# Recognition of a HicB Antitoxin by a Helical Minibinder

A tryptophan, the only one in the target, sat on a strand at the binding site, offering a broad aromatic face to an approaching side chain. The target was a *Streptomyces* HicB family antitoxin from a type II toxin-antitoxin system, or possibly one domain of it. The binder was a 90-residue miniprotein that met it with its second and third helices.

Target sequence: MPGHEEHHTRTVSLTVVYSADEDGFNALEPVTGTTSWGKTLAEAKEMISEALELYFQEVTDDELTRALSAVTGAVSVAVSAA

Starting binder sequence: MNENIKDFLDGVARVLERLSGEYLTKEEIRDFKREAIKAQRELAEENPEVKEIAAEQFAKIIKFMGQQLDEEGKVEVKDVYDFILYLAQQ

In silico complex, binder last:
């Protein structure tokens, strides 16, 4: 029997923004708005991964499609320093 | 405070009211996060203008829980509940 249709998971690749606070690291995934926190960067990565897995357990097909179609990127801007 | 944010926080706190133990186990923490994430998603879908504020409030709860974890990865239900209600009264 063909194996590719029988038992597959989908992988969703999302961009996470990490920012340090005084006690650890915040994590934000801007497409879904999912957030988490960890005492170390490695922990924050683990926590946001778990939160995103939980997010996608409850989404509709339309919500999943919107998340899969989102595009993120970087842009360079010049800023003035006083 | 926005009425929808307060209702969100009160609803998230209510998830904890059905628990009978003194501490959130690892499984209960996971279940709580699932329910809170679902509530946050639903709030943001119906009220896009508060999406960022809701995410900030949830982030505060998650940070509080992470700071309060004991060596076994558990946290007192009362401490989390009281913190959420504190946020809802701001």
């Amino acid at each position: 029997m063909p194996g590719h249709e029988e038992h597959h998971t989908r992988t969703v690749s999302l961009t996470v923004v990490y920012s340090a606070d005084e006690d650890g690291f915040n994590a934000l995934e801007p497409v879904t708005g999912t957030t988490s926190w960890g005492k170390t960067l490695a922990e924050a990565k683990e926590m946001i991964s778990e939160a995103l897995e939980l997010y996608f357990q409850e989404v509709t097909d339309d919500e999943l499609t919107r998340a899969l179609s989102a595009v993120t990127g970087a842009v360079s801007v010049a800023v003035s320093a006083a | 405070m926005n009425e929808n944010i307060k209702d969100f926080l009160d609803g998230v706190a209510r998830v904890l009211e059905r628990l009978s133990g003194e501490y959130l186990t690892k499984e209960e923490i996971r279940d709580f996060k699932r329910e809170a994430i679902k509530a946050q998603r639903e709030l943001a879908e119906e009220n896009p203008e508060v999406k960022e504020i809701a995410a900030e409030q949830f982030a505060k709860i998650i940070k509080f829980m992470g700071q309060q974890l004991d060596e076994e990865g558990k946290v007192e239900v009362k401490d989390v509940y009281d913190f959420i209600l504190y946020l809802a009264q701001q």

All structures and effects described here came from computer predictions, and none was measured. Each step was compared with the baseline, the best design up to that point. Mutated residues always belong to the binder.

## 1. Gln67→Met

Gln67, on helix 3, hydrogen-bonded to the target's Asp23 and lay against its Trp37. The Gln67→Met mutant looked like a large improvement in predicted binding and became the baseline. Methionine gave up the hydrogen bond but touched both residues. Its flexible, nonpolar side chain probably suited the indole ring better than an amide did.

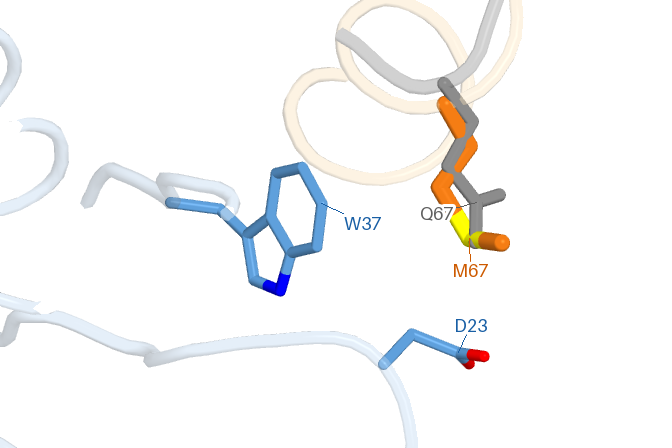
Gln67→Met beside the target's Asp23 and Trp37, with the old side chain in gray, the new one in orange and target residues in blue. Dashes in these pictures mark polar contacts in a single prediction; the discussion ignores those that don't recur across predictions.

## 2. Ile37→Tyr

The binder's Ile37, on helix 2, nestled against Ala51, Leu54 and Tyr55 of a target helix. When it became tyrosine, predicted binding went down, and the baseline stood. The ring kept Ala51 and Leu54, reached Thr34 and hydrogen-bonded to the Thr35 backbone, but lost Tyr55. The binder's Ile62 also gained contact with the target's Trp37. These additions apparently could not replace isoleucine's close fit.

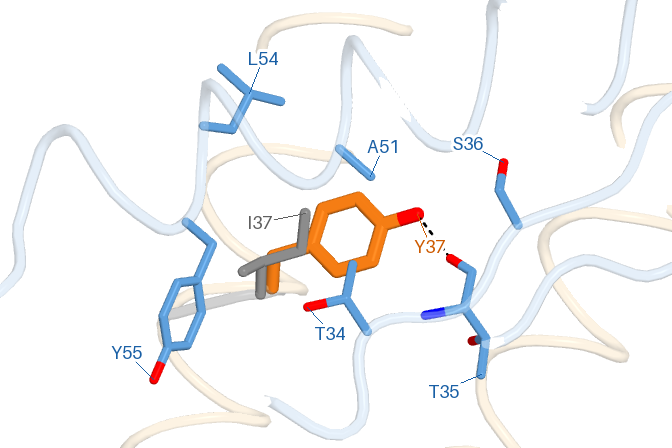
Ile37→Tyr among the target's Thr34, Thr35, Ala51, Leu54 and Tyr55.

## 3. Arg34→Ser

Arg34, on helix 2, rested on the target's Leu54 and hydrogen-bonded to its Gln57. The serine variant showed essentially no change in computed affinity and was not kept. Serine still touched Leu54 but lost Gln57, suggesting that this hydrogen bond contributed little.

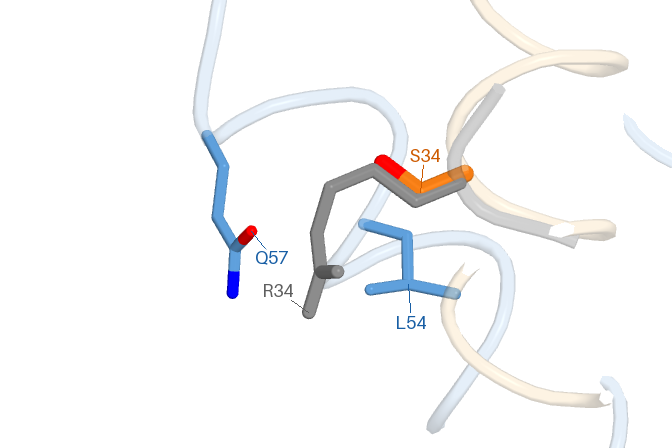
Arg34→Ser near the target's Leu54 and Gln57.

## 4. Arg34→Leu/Gln40→Ile

Two polar residues of helix 2 became hydrophobic: Arg34, the partner of the target's Leu54 and Gln57, and Gln40, which hydrogen-bonded to its Gly33 backbone. In the model this was a large setback, and the pair was dropped. No reliable binding geometry emerged. Isoleucine cannot reproduce glutamine's side-chain hydrogen bond, and position 34 had tolerated serine, so Gln40→Ile was the likelier cause, although neither mutation was tested alone.

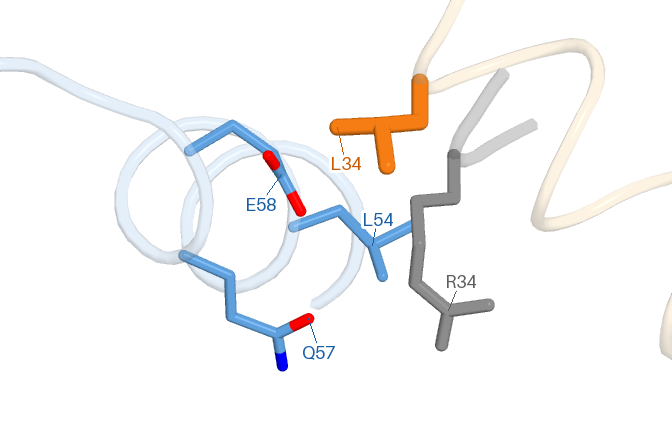
Arg34→Leu with the target's Leu54, Gln57 and Glu58.

## 5. Arg30→Tyr/Phe58→Ile

In the baseline, Arg30 of helix 2 formed a salt bridge with the target's Glu50 and leaned on its Leu54, while Phe58 of helix 3 only grazed its Thr35. With both replaced, predicted binding fell steeply, and neither mutation was retained.

Tyr30 touched Glu50 and Leu54 without the charge pairing, and Ile58 remained marginal. The binder's Ala59 gained a backbone hydrogen bond to Thr35, while its Arg34 lost the bond to Gln57. The missing charge may have mattered, as may altered packing within the binder around position 58.

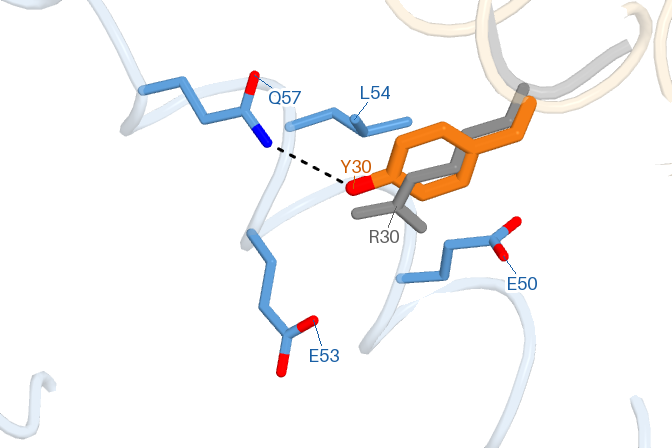
Arg30→Tyr near the target's Glu50, Glu53, Leu54 and Gln57.

## 6. Ala59→Leu/Asp70→His

On helix 3, Ala59 touched the target's Thr35, and Asp70 had no lasting partner. The double variant gave a gain in computed affinity and became the new baseline, with Met67 retained. Leu59 spread across the target's strand residues Asn26, Thr35 and Ser36, and His70 met its Lys39. Covering more surface plausibly helped, but the credit could not be divided between the two.

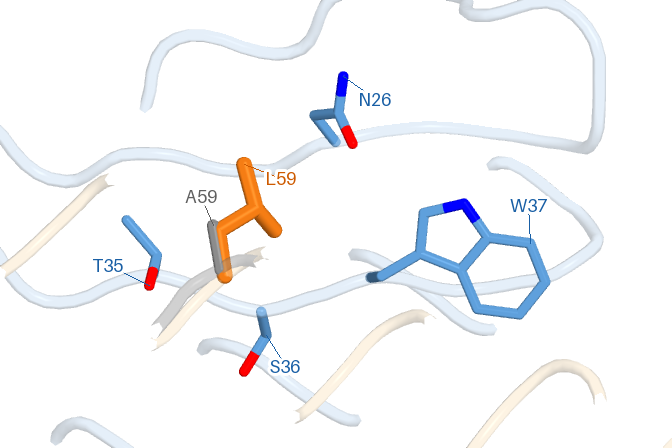
Ala59→Leu over the target's Asn26, Thr35, Ser36 and Trp37.

## 7. Arg41→Lys/Lys51→Gln

Arg41, on helix 2, hydrogen-bonded to the backbone of the target's Tyr55 and Glu58, lay against Tyr55 and Val59, and paired with Glu63. Lys51, on helix 3, hydrogen-bonded to the target's Val31 backbone. The mutant looked far weaker in the prediction and was set aside.

Lys41 held Glu58 and Glu63 but lost Tyr55 and Val59. Gln51 found no stable partner, and the backbone bond from the binder's Ala55 to the target's Thr35 disappeared. Helix 3 may have loosened, though this step alone could not assign the cause.

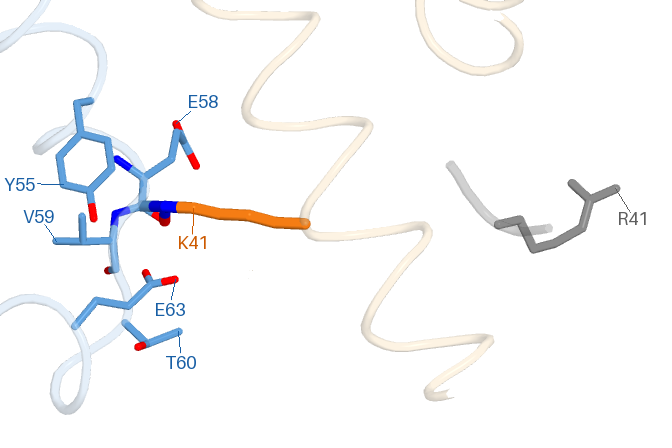
Arg41→Lys near the target's Tyr55, Glu58, Val59 and Glu63, with the earlier binder superposed on the new pose.

## 8. Lys33→Tyr

Lys33, on helix 2, formed a salt bridge with the target's Glu50. With tyrosine in its place, modelled binding dropped sharply, so lysine stayed. Tyr33 hydrogen-bonded to the target's Ser36 and touched Leu54, but these contacts seemed a poor exchange for a positive charge beside the glutamate.

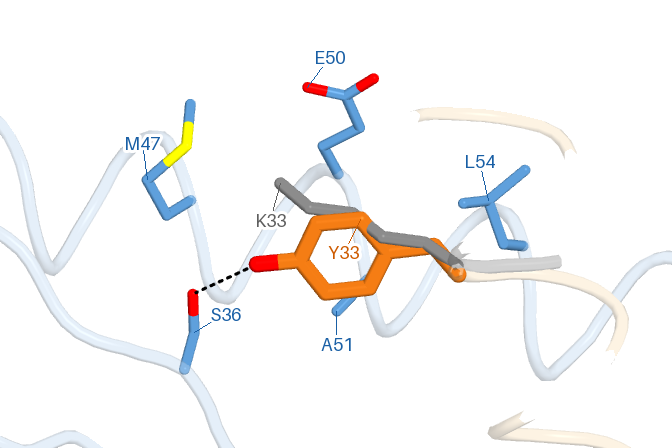
Lys33→Tyr amid the target's Ser36, Met47, Glu50, Ala51 and Leu54.

## 9. Phe58→Tyr

Phe58 made only glancing contact with the target's Thr35. The tyrosine variant had about the same predicted affinity and was not adopted. It brushed Thr35 just as lightly, so the added hydroxyl apparently had nothing to offer the interface.

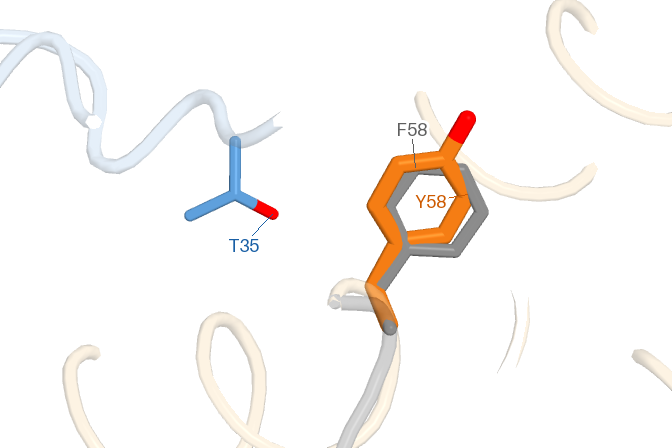
Phe58→Tyr next to the target's Thr35.

## 10. Arg30→Glu/Arg41→Gln

Arg30 and Arg41 paired with the target's Glu50 and Glu63 respectively, besides making their other contacts. Replacing both looked like a major step backward in the model, and the baseline was unchanged. The complex could not be placed with confidence. Removing two positive charges and putting an acid near Glu50 probably spoiled the electrostatic match, though their separate costs were unknown.

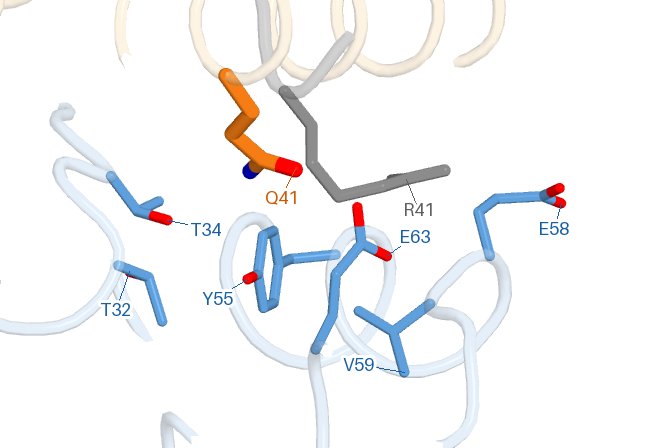
Arg41→Gln with the target's Tyr55, Glu58, Val59 and Glu63.

## 11. Lys63→Ile

The binder's Lys63, on helix 3, formed salt bridges with the target's Asp21 and Asp23 and lay along Asp23 and Trp37. When it became isoleucine, predicted binding fell heavily, and the mutation was discarded. No dependable pose was found. Lysine offers both a hydrocarbon stem for the ring and a charged tip for the acids, a combination that a short, branched, neutral side chain presumably could not match.

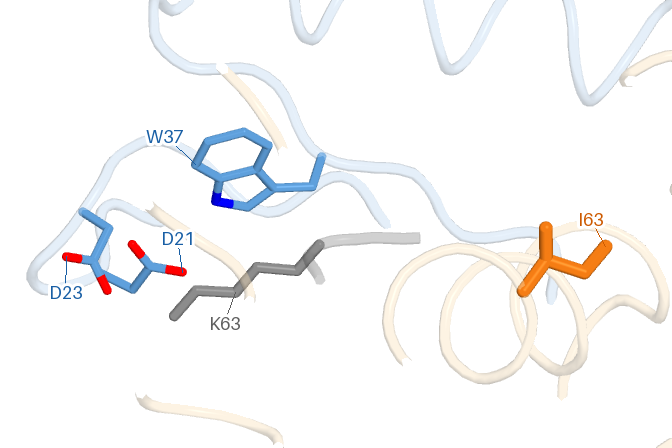
Lys63→Ile beside the target's Asp21, Asp23 and Trp37, superposed on the earlier design's pose.

## 12. Arg41→Lys/Phe58→Tyr

This step combined mutations at Arg41, which engaged the target's Tyr55, Glu58, Val59 and Glu63, and at Phe58, which skimmed Thr35. Computed affinity was essentially unchanged, and the baseline remained.

Lys41 preserved both backbone hydrogen bonds and the Glu63 salt bridge, though not the Val59 contact. Tyr58 stayed peripheral, and the binder's Ile62 left the target's Ser36. Since Phe58→Tyr was neutral alone, lysine seemed an adequate substitute for arginine, which cast suspicion on Lys51→Gln in step 7.

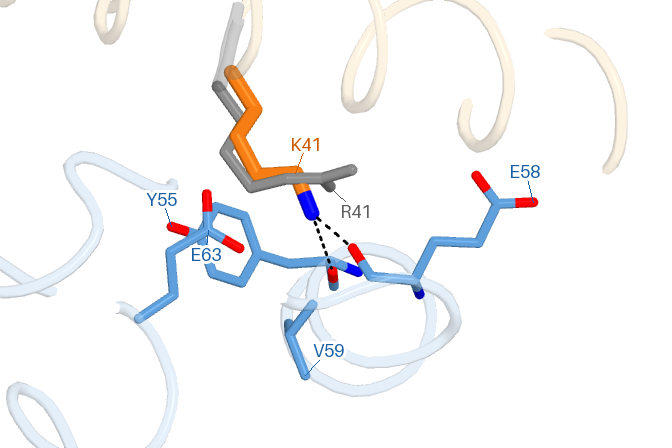
Arg41→Lys among the target's Tyr55, Glu58, Val59 and Glu63.

## 13. Arg30→Ala

Arg30, which spanned the target's Glu50 and Leu54, was cut back to a methyl group. The mutant looked like a step down in predicted binding and was not kept. Alanine lost the salt bridge and scarcely reached Leu54, so the cost could have reflected charge, packing or both.

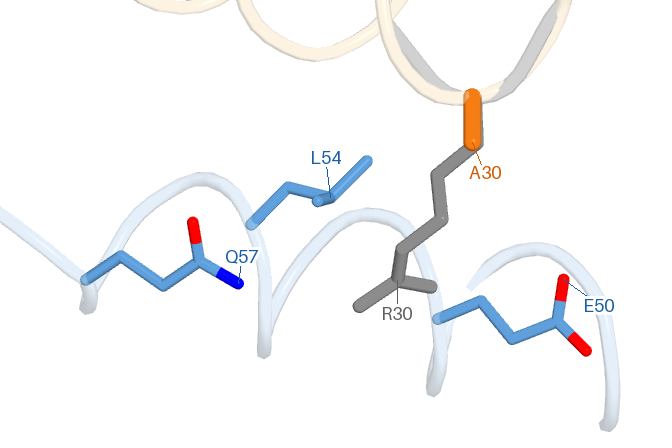
Arg30→Ala near the target's Glu50, Leu54 and Gln57.

## 14. Ile37→Leu

The binder's Ile37, seated against the target's Ala51, Leu54 and Tyr55, was exchanged for its isomer. With leucine, predicted binding went down a long way, and isoleucine was retained. The model settled on no trustworthy arrangement, leaving no contacts to explain the loss. Taken with the tyrosine result, this suggested a need for a particular shape, beyond hydrophobicity alone.

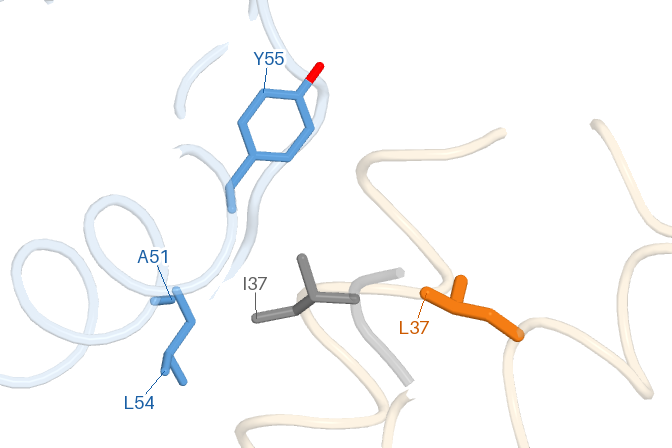
Ile37→Leu by the target's Ala51, Leu54 and Tyr55, superposed on the earlier design's pose.

## 15. Glu17→Asp/Arg41→Lys

Glu17, on helix 1, had no regular contact with the target, whereas Arg41 held its Tyr55, Glu58, Val59 and Glu63. The variant showed no real change in modelled affinity and was not carried forward.

Asp17 stayed out of the interface, and Lys41 again kept the two backbone bonds and the salt bridge. The binder's Arg30 lost its pairing with the target's Glu50 at no evident cost, hinting that its value lay partly in packing or in simply keeping a positive charge nearby.

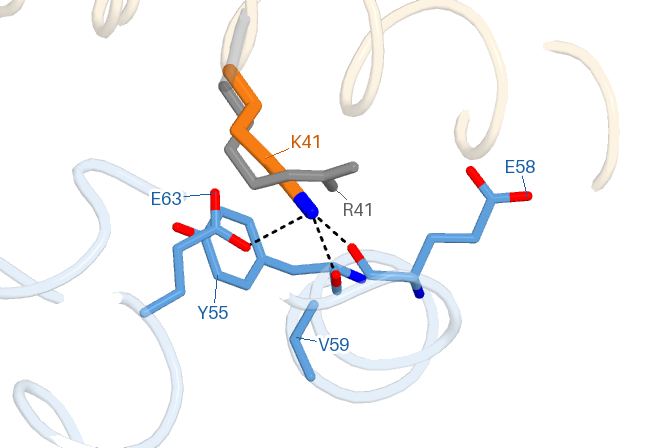
Arg41→Lys alongside the target's Tyr55, Glu58, Val59 and Glu63.

## 16. Ala55→Trp/Ile62→Lys

On helix 3, Ala55 made a backbone hydrogen bond with the target's Thr35, and Ile62 rested on its Ser36. The mutant looked much worse in the prediction and was rejected. It yielded no well-defined complex. Tryptophan may have crowded a close backbone approach, or lysine may have brought a charge into a tightly packed spot, but the two effects were not separable.

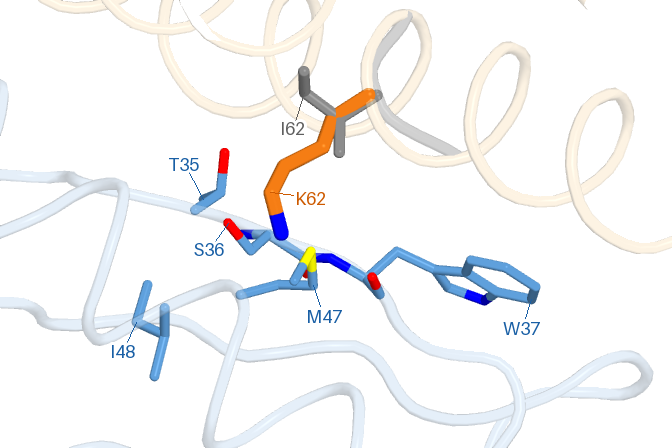
Ile62→Lys near the target's Thr35, Ser36, Trp37, Met47 and Ile48, superposed on the earlier design's pose.

## 17. Gln89→Asn

Gln89, on helix 4, had no persistent contact with the target. When it was shortened to asparagine, predicted binding stayed put, as did the baseline. Asn89 likewise found no partner, consistent with a position outside the interface.

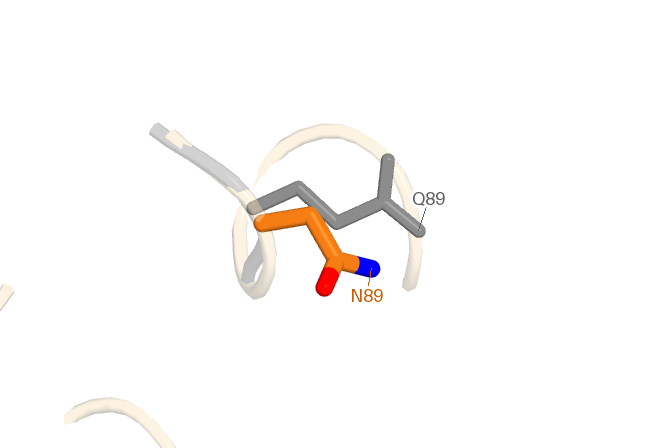
Gln89→Asn, with no target residue close enough to be drawn.

## 18. Glu45→Arg/Lys63→Val

Glu45, on helix 2, paired with the target's Arg66 while sitting near its like-charged Glu63. The binder's Lys63 engaged the target's Asp21, Asp23 and Trp37. The variant suffered a large loss in computed affinity and was dropped. No credible docking was obtained. Valine shared the shortcomings of isoleucine in step 11 and might have accounted for the result, leaving the effect of Glu45→Arg unknown.

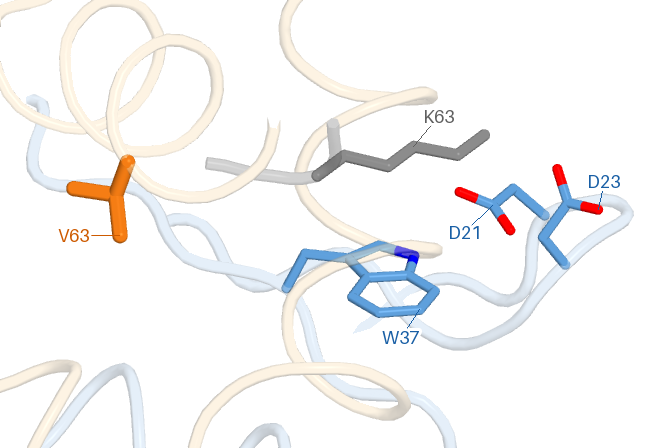
Lys63→Val beside the target's Asp21, Asp23 and Trp37, superposed on the earlier design's pose.

## What the target asked of a binder

The best design was that of step 6, carrying Ala59→Leu/Gln67→Met/Asp70→His. It had a confidently modelled interface and was predicted to bind far better than the start.

Final binder sequence: MNENIKDFLDGVARVLERLSGEYLTKEEIRDFKREAIKAQRELAEENPEVKEIAAEQFLKIIKFMGMQLHEEGKVEVKDVYDFILYLAQQ

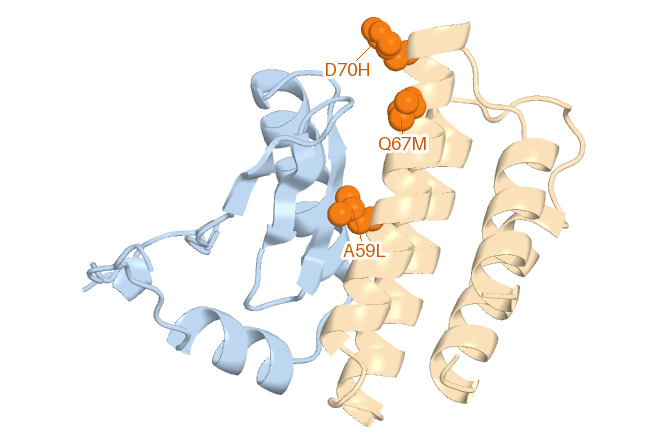
The final complex, with the target in pale blue, the binder in pale orange and the side chains that differ from the start as orange spheres.

The predictions favored positive charges facing the target's acids: Lys63 at Asp21 and Asp23, Lys33 and Arg30 at Glu50, and arginine or lysine at binder position 41 against Glu63. They also favored well-fitted nonpolar side chains, namely Met67 on the target's Trp37 and Ile37 against its Ala51, Leu54 and Tyr55. Leu59 over the target's strands and His70 at its Lys39 were favored as a pair.

Evidence from double mutants alone supported keeping the binder's Gln40, Lys51 and small Ala55, each hydrogen-bonded to the target's backbone or strand, together with Ile62. Positions 17, 34, 58 and 89 accepted aspartate, serine, tyrosine and asparagine respectively, without predicted benefit. The changes to avoid were removing positive charge from binder positions 30, 33 or 63 and reshaping Ile37, even by as little as a switch to leucine.